# A nanobody interface with a bacterial cytoplasmic protein

Target, a bacterial cytoplasmic protein or one domain of it: MTATITEKDREMARRCVECPVCTRARRKQRGVIFWFVKAIEDGLCPYCQAYERVYGRKAHEPEPRQP

Starting binder, a 126-residue nanobody: EVQLLESGGGEVQPGGSLRLSCAASGFTSSIFLYSWYRQAPGKQREWVSTIASNGMTLYAESVKGRFTISRDNAKNTLYLQMSSLRAEDTAVYYCAANTDDSDGPGFTSPNYVDYWGQGTLVTVKP

Predicted starting complex, target first:
């Protein structure tokens, strides 16, 4: 069975969605803020980890467009 | 405009502790990363630690477990708690800030810092 996405996961992911630091990284895709988010997202930021569980992408990755 | 002013430097014995402060003023809402750098005589300025506005922190390997970066949002003040100090920690310590306009190939290079303080001297005496 795949892991179940909990309400706590969704709340923490929402904090990453709303975080100005992660939002800037996702929009800009370059620069010092982008590289900082890449450095912390896998092991240090629990909101970034929840974001990955909920959306299936890293906190620094650009938001996909729907076809 | 952002201004940064360091304080708290001084002389300390090996193994001792010291807390540095950096008061930020001006248009501080634009700052995304606060950092400490240091420069020993005859050496290049090197990255020590960073704290982002979201509270996440990173440290240079040479200071992990000995230094703690923190920030008081209400006072716009950045801190560096230094412990287990060694002779190689002797340097001028600089407060640094980056805005969302900072373009660089990483986040630790001093060449891409947007704002610098004037520095505070830390001397670890033998």
């Amino acid at each position: 069975m795949t892991a179940t996405i909990t309400e706590k996961d969704r709340e923490m992911a929402r904090r990453c969605v709303e975080c100005p630091v992660c939002t800037r990284a996702r929009r800009k895709q370059r620069g010092v803020i982008f590289w900082f988010v890449k450095a912390i997202e896998d092991g240090l930021c629990p909101y970034c980890q929840a974001y990955e569980r909920v959306y299936g992408r890293k906190a620094h990755e650009p938001e996909p467009r729907q076809p | 405009e952002v201004q940064l002013l360091e304080s708290g430097g001084g002389e300390v014995q090996p193994g001792g502790s010291l807390r540095l402060s950096c008061a930020a003023s001006g248009f501080t809402s634009s700052i995304f990363l606060y950092s400490w750098y240091r420069q020993a005589p005859g050496k290049q300025r090197e990255w020590v630690s960073t704290i982002a506005s979201n509270g996440m922190t990173l440290y240079a390997e040479s200071v992990k477990g000995r230094f703690t970066i923190s920030r008081d949002n209400a006072k716009n003040t950045l801190y560096l708690q230094m412990s287990s100090l060694r002779a190689e920690d002797t340097a001028v310590y600089y407060c640094a800030a980056n805005t969302d306009d900072s373009d660089g190939p990483g986040f630790t290079s001093p060449n891409y810092v947007d704002y610098w303080g004037q520095g505070t001297l830390v001397t670890v005496k033998p």

The site was mostly helical. It offered hydrophobic target residues, including P20, V21, V32, I33, W35, F36, I40 and L44, along with the basic R24, K28 and R30. Of the nanobody's three binding loops, CDR1 lay against target P20, V21 and I33, CDR2 covered F36, I40 and L44, and CDR3 met V32 and the basic residues. Numbering is sequential along each chain and follows no antibody scheme.

All structures and changes in binding described here were computed, not measured. Each mutant was compared with the baseline, the best design up to that point.

## The hydrophobic face and its basic edge

The first mutant, S53D with L58W and S102L, was predicted to reduce affinity sharply. In the starting binder, S53 had grazed target V21, L58 had rested on target F36, I40 and L44, and S102 had shared a backbone hydrogen bond with target V32. The mutant could not be placed reliably on the target, so there were no new contacts to explain the loss.

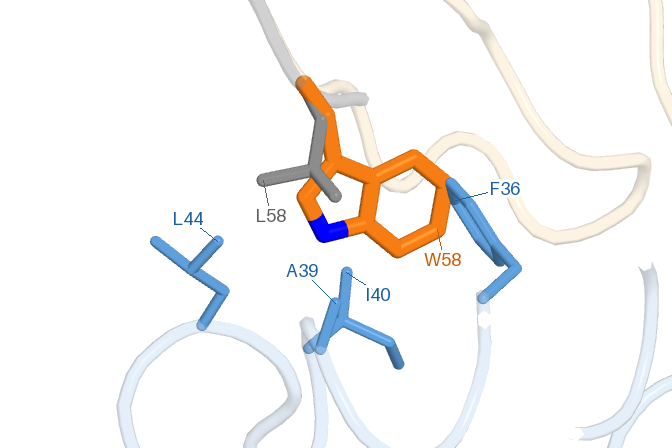
L58W overlaid on the earlier pose, with the old side chain gray, the new one orange, and target F36, A39, I40 and L44 blue. Dashes in these pictures mark polar contacts in a single prediction; some don't hold up in repeat predictions, and the text doesn't count them.

With F32M and D103E, predicted recognition of the target improved, and both entered the baseline. Binder M32 kept the phenylalanine's contacts with target P20, V21, R24 and I33, while E103 kept the salt bridges to target K28 and R30. Binder L33 lost target V32. A flexible methionine or a longer acid may have fitted the same partners more comfortably, but their effects were not separated.

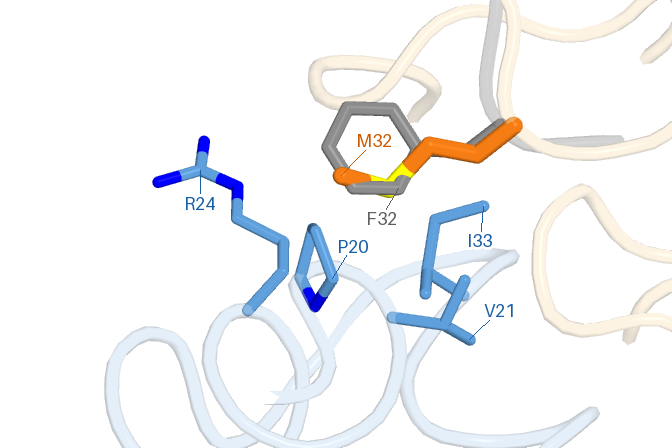
F32M beside target P20, V21, R24 and I33.

According to the model, M32L with F107P likely diminished binding. Binder L32 touched the same residues as methionine, but P107 held only target V32 and W35, giving up F36 and A39. Backbone hydrogen bonds from binder D101 to target K28 and binder S102 to target V32 also disappeared, although binder G104 gained one to target G31. Proline may have both removed aromatic surface and reshaped CDR3.

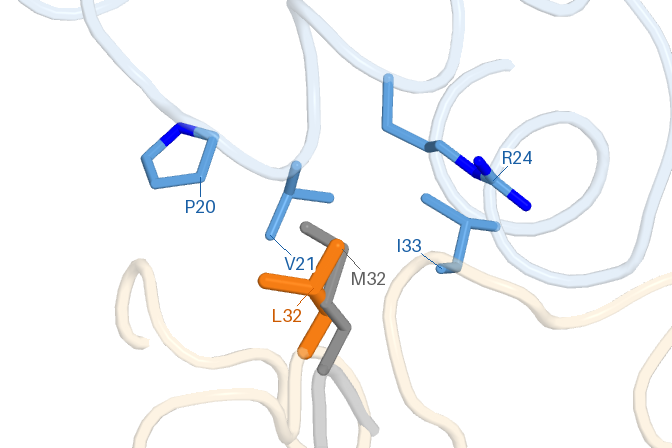
M32L beside target P20, V21, R24 and I33.

The computed affinity conferred by N54Y and L58V roughly equalled the baseline's, and neither was kept. Binder Y54 retained target C19 but lost V21, while V58 added target F36 to I40 and L44. In CDR3, F107 left target V32 and W35 as Y112 reached V32. These exchanges may have cancelled out.

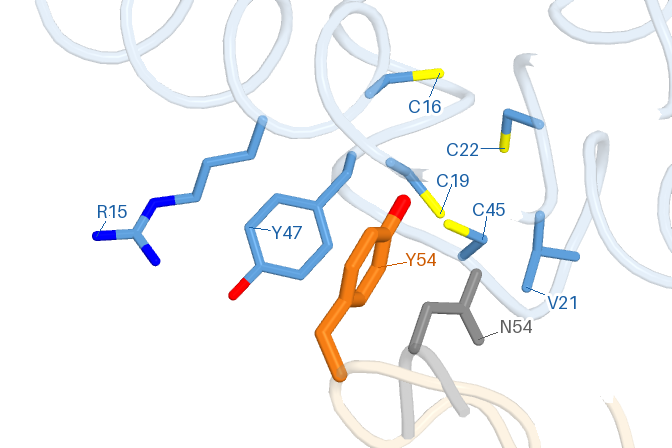
N54Y with target C19, V21 and neighboring residues.

The prediction for L33I was probably no real difference in affinity, so leucine stayed. Either side chain at this CDR1 position lay against target I33 and F36, suggesting that this hydrophobic patch tolerated a change in branching at constant size.

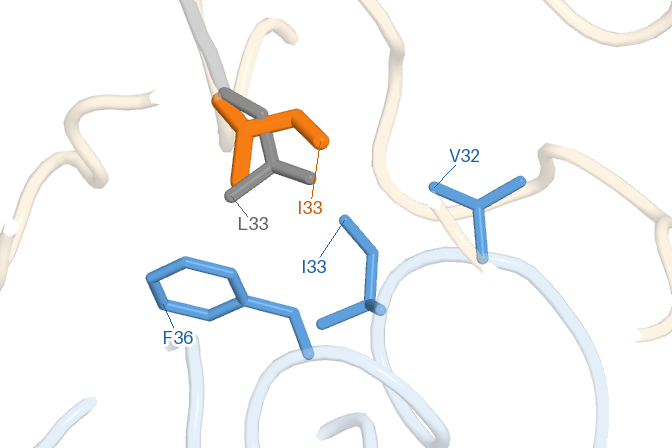
Binder L33I beside target V32, I33 and F36.

## CDR3 and the surface around target V32

Next came N98D with G106D, which badly hurt modelled binding. Binder D98 still touched target V32, and D106, like the glycine, only skimmed V32 and W35. Between them, the salt bridge to target R24 passed from binder D101 to D100, as did the backbone hydrogen bond to target K28, and S102 lost its bond to target V32. Extra negative charge in an already acidic loop may have forced this rearrangement.

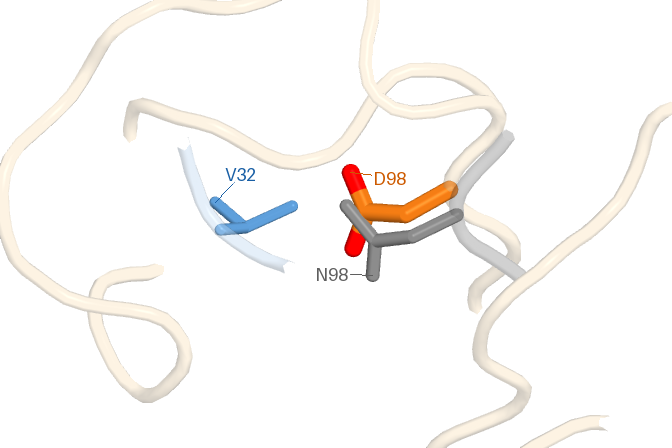
N98D beside target V32.

In the modelled complex, M32W with T50Y and S102L was an affinity-reducing change. Binder W32 gave up methionine's packing and merely brushed target I33, while neighboring binder I31 took up target P20 and R24. Y50 stayed on target F36, but L102 lost the backbone bond to target V32, and binder D101 lost bonds to target R24 and K28. Added bulk plausibly disturbed both CDR1 and CDR3.

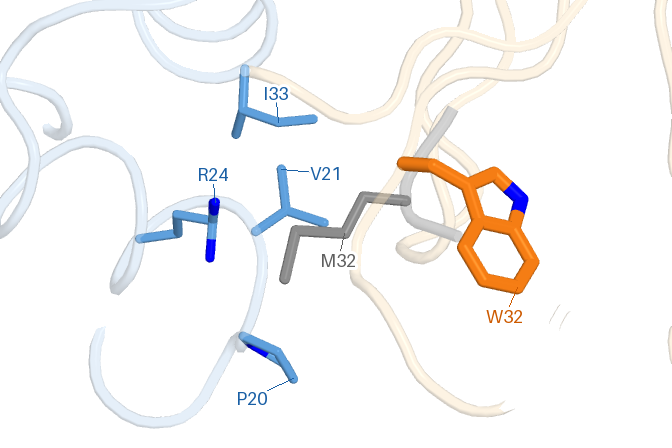
M32W beside target P20, V21, R24 and I33.

When P105E was made, predicted recognition improved, and the mutation was carried forward. This CDR3 position hardly touched target W35 before or after. Elsewhere, binder M56 gained target L44 and Y112 gained target V32, while F107 lost target V32 and W35. These contacts did not clearly explain the gain. Releasing proline's backbone constraint or adding an acid near a basic site might have helped.

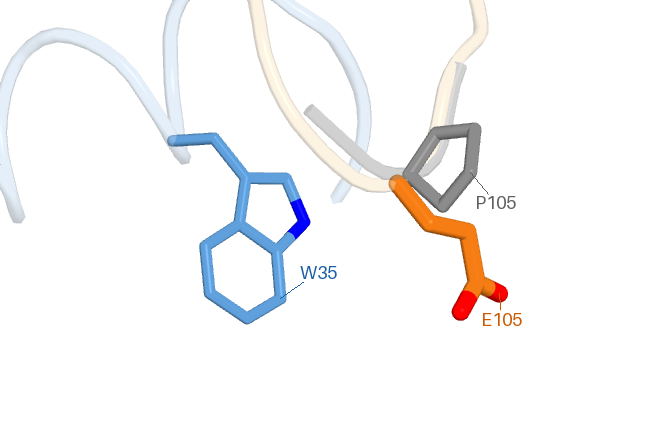
P105E beside target W35.

## CDR2 and the patch around target I40

The model indicated that M56Y with S102W likely weakened binding greatly. Binder Y56 kept target I40, L44 and C45 and reached P46 and Y47, but left F36. W102 kept its backbone bond to target V32 without the accompanying packing, while binder N98 lost V32 and D100 lost target R24. The wider reach of CDR2 thus came with a rearranged CDR3, and either could have been costly.

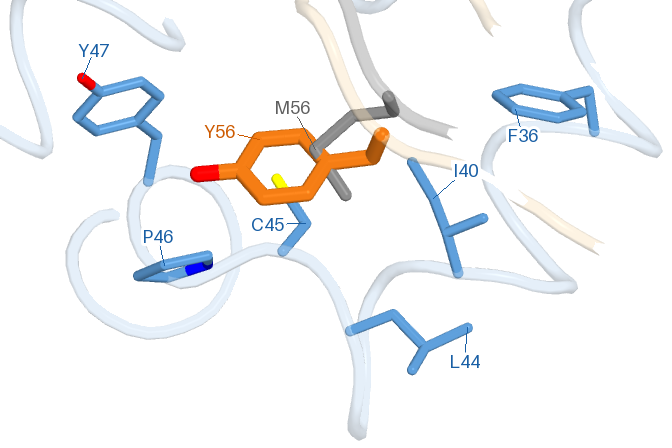
M56Y among target F36, I40, L44, C45, P46 and Y47.

The predicted affinity of M56I alone matched that of the baseline, which stayed unchanged. Isoleucine covered target F36, I40, L44 and C45 just as methionine had, although binder L58 lost F36. A shorter, branched hydrophobic side chain apparently served this patch about as well.

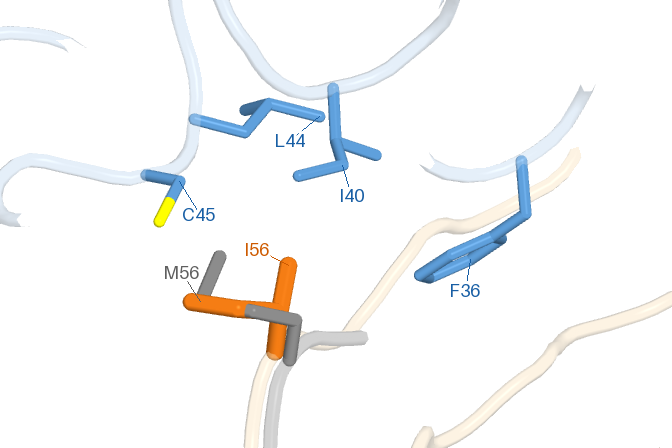
M56I among target F36, I40, L44 and C45.

For L58F with N98K and S102M, the computed verdict was probably a large loss in affinity. Binder L58 had covered target F36, I40 and L44, while N98 and S102 had both met target V32. All the replacements were larger, so crowding was possible, but no dependable structure of the complex emerged to show it.

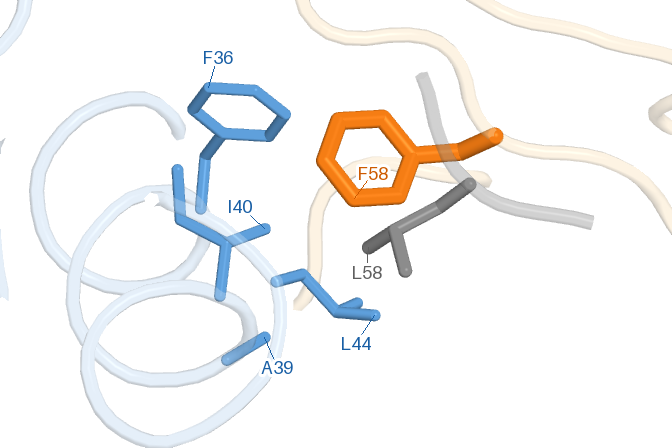
L58F overlaid on the earlier pose, beside target F36, A39, I40 and L44.

The next mutant combined A52G, S53I and M56I. It helped predicted binding and became the baseline. Binder I53 packed against target V21, which serine had only grazed. G52 largely withdrew from target F36, and I56 lost F36 while keeping target I40, L44 and C45. Since M56I alone had been neutral, the new hydrophobic contact at position 53 was a plausible source of the gain, though glycine or the combination could also have mattered.

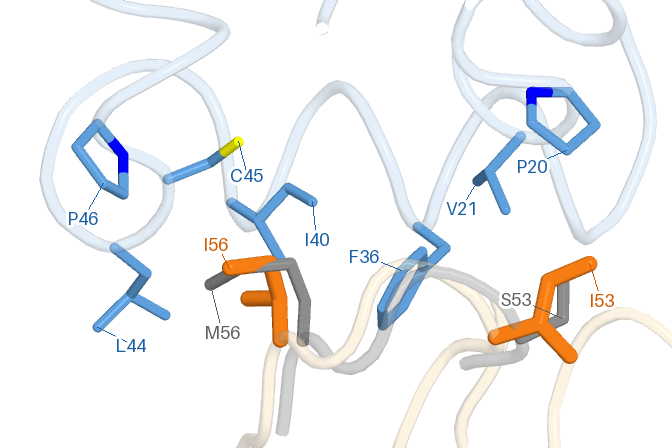
M56I and S53I with target V21, F36, I40, L44 and C45.

For the binder in complex with the target, I56P with D100H was predicted to be affinity-neutral, and it was not adopted. Binder P56 kept target I40, L44 and C45, and H100 kept both the packing and the backbone hydrogen bond with target R24. Binder F107 regained target W35, while D101 lost a salt bridge to target K28. Both replacements seemed able to do the existing jobs.

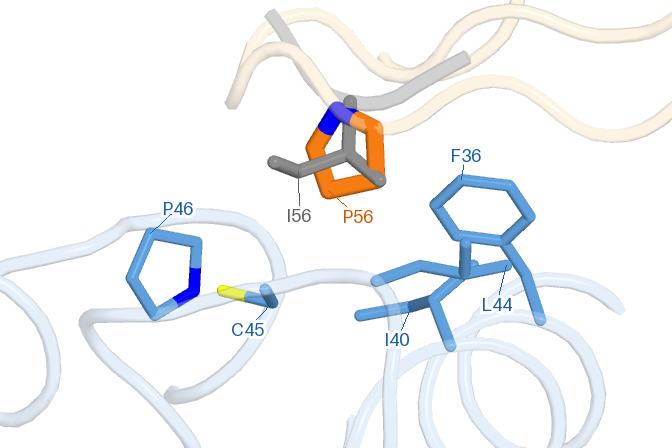
I56P among target F36, I40, L44, C45 and P46.

## CDR1 and CDR3 around target R24 and V32

With M32A, modelled recognition of the target deteriorated. Binder M32 had spanned target P20, V21, R24 and I33, whereas alanine reached only I33. Because this mutation came alone, it gave direct support to the idea that position 32 needed enough nonpolar length to cover the patch.

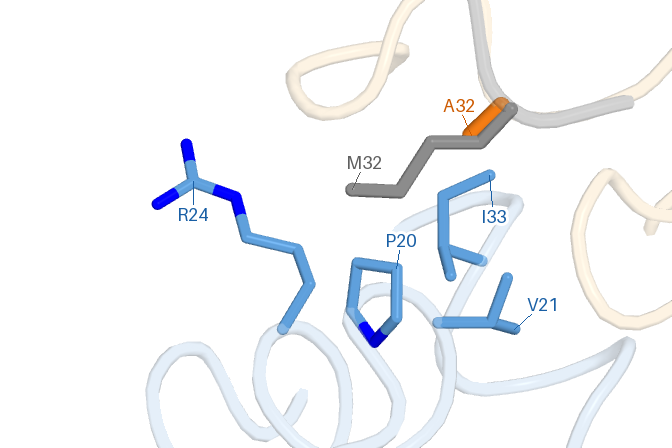
M32A beside target P20, V21, R24 and I33.

By the model's account, L33P with T57N and Y112L likely diminished binding severely. Binder L33 had rested on target I33 and F36, T57 had skirted target L44, and Y112 had leaned on target V32. The mutant's position on the target was too uncertain to interpret. Proline might have distorted CDR1, but that remained a guess.

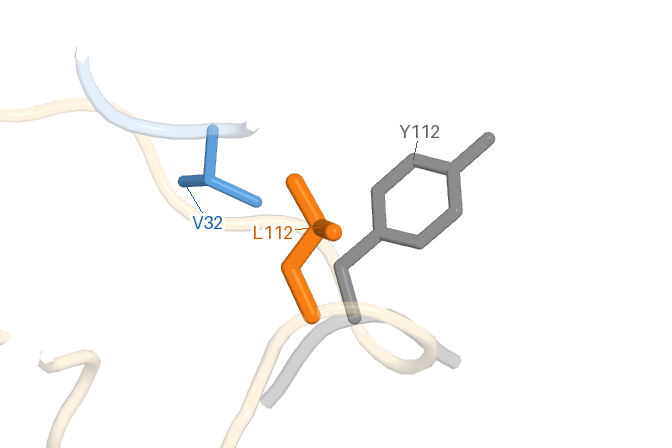
Y112L overlaid on the earlier pose, beside target V32.

The expected affinity of G104Y trailed far behind the baseline's. Glycine had only brushed target G31, V32 and W35, while tyrosine packed against V32 and formed backbone hydrogen bonds with G31 and V32. However, binder M32 lost target P20, and D101 lost its salt bridge to target R24 and its backbone bond to target K28. Glycine's small size or backbone freedom probably let CDR3 adopt a shape worth more than the new local contacts.

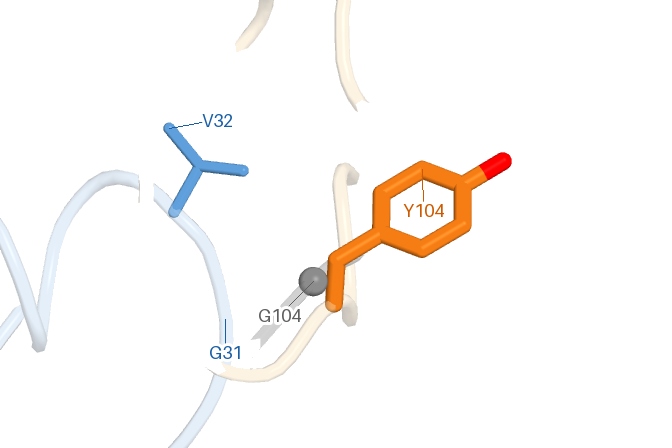
G104Y beside target G31 and V32.

The prediction for M32W with N54W and N98V was probably a steep loss in affinity. This time binder W32 retained all of methionine's partners. W54 moved from target C19 and V21 to R15 and Y47, and V98 lost target V32 without finding a stable substitute. Binder D100 also let go of target R24, and S102 stopped packing against target V32. A loosened CDR3 may have contributed, though no single mutation could be blamed.

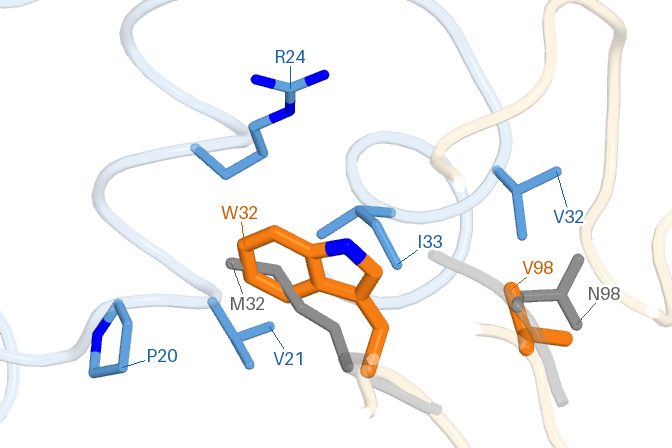
M32W and N98V with target P20, V21, R24, V32 and I33.

Then came D100G, which made little difference to predicted binding and was not kept. Glycine lost the packing against target R24 but preserved the backbone hydrogen bond to it, an interaction that needs no side chain on the binder. As in the mutant containing D100H, binder D101 lost its salt bridge to target K28 at no evident cost.

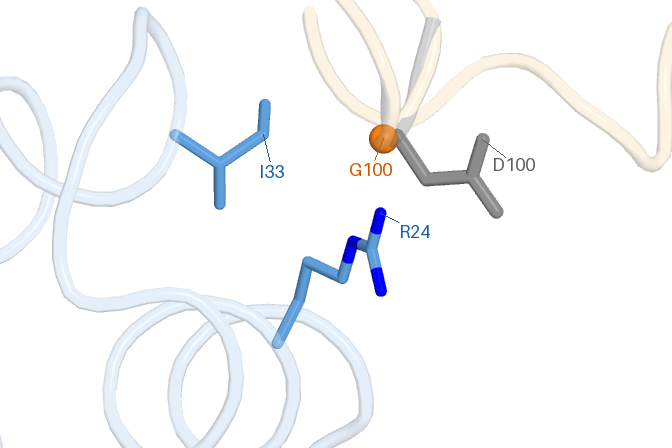
D100G beside target R24 and I33.

In the computed complex, S102W with E105I was a strongly affinity-reducing change. Binder I105 settled against target W35, which glutamate had scarcely reached, while W102 kept only its backbone bond to target V32. Binder D101 gained contacts with target G31, V32 and I33, but N98 lost target V32 and D100 lost target R24. The earlier S102W mutant had shown those same losses, which suggested that tryptophan displaced the loop.

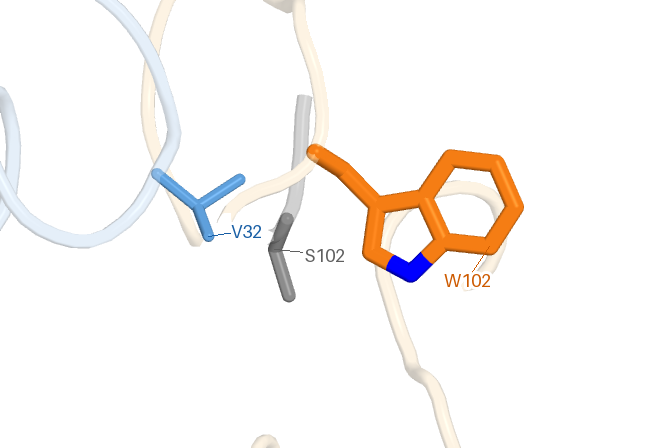
S102W beside target V32.

## The whole interface

The best design carried F32M, A52G, S53I, M56I, D103E and P105E. It was predicted to bind far better than the starting nanobody, with a confidently modelled interface.

Final sequence: EVQLLESGGGEVQPGGSLRLSCAASGFTSSIMLYSWYRQAPGKQREWVSTIGINGITLYAESVKGRFTISRDNAKNTLYLQMSSLRAEDTAVYYCAANTDDSEGEGFTSPNYVDYWGQGTLVTVKP

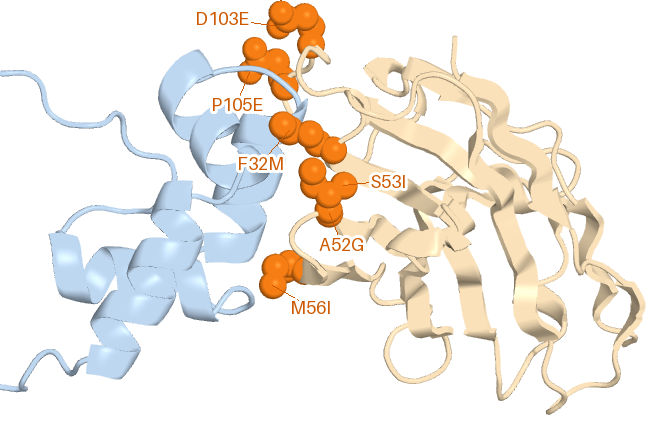
The final complex, with the target pale blue, the binder pale orange, and side chains that differ from the start as orange spheres.

On the hydrophobic face, the predictions favored medium-sized nonpolar side chains. Binder M32 covered target P20, V21, R24 and I33, where alanine fell short, and either leucine or isoleucine at binder position 33 suited target I33 and F36. In CDR2, the favored combination put I53 on target V21, with I56 and L58 over target I40 and L44. Position 56 also tolerated methionine and, in a paired mutant, proline.

At the basic edge, the predictions favored an acidic CDR3 with its shape preserved: binder D101 paired with target R24 and K28, E103 paired with target K28 and R30, and N98, S102 and Y112 met target V32. Binder position 100 appeared to work mainly through its backbone, while glycine beat tyrosine at 104 and glutamate beat proline at 105.

The changes to avoid were those that appeared to crowd or reshape this loop. Every mutant that replaced binder N98 or enlarged S102 lost predicted affinity, although each carried other mutations too, and no mutant that introduced a large aromatic residue improved on its baseline. As modelled, this target wanted moderate hydrophobic side chains on its helices and compact residues at binder positions 98, 102 and 104, leaving the acids between them free to reach its basic edge.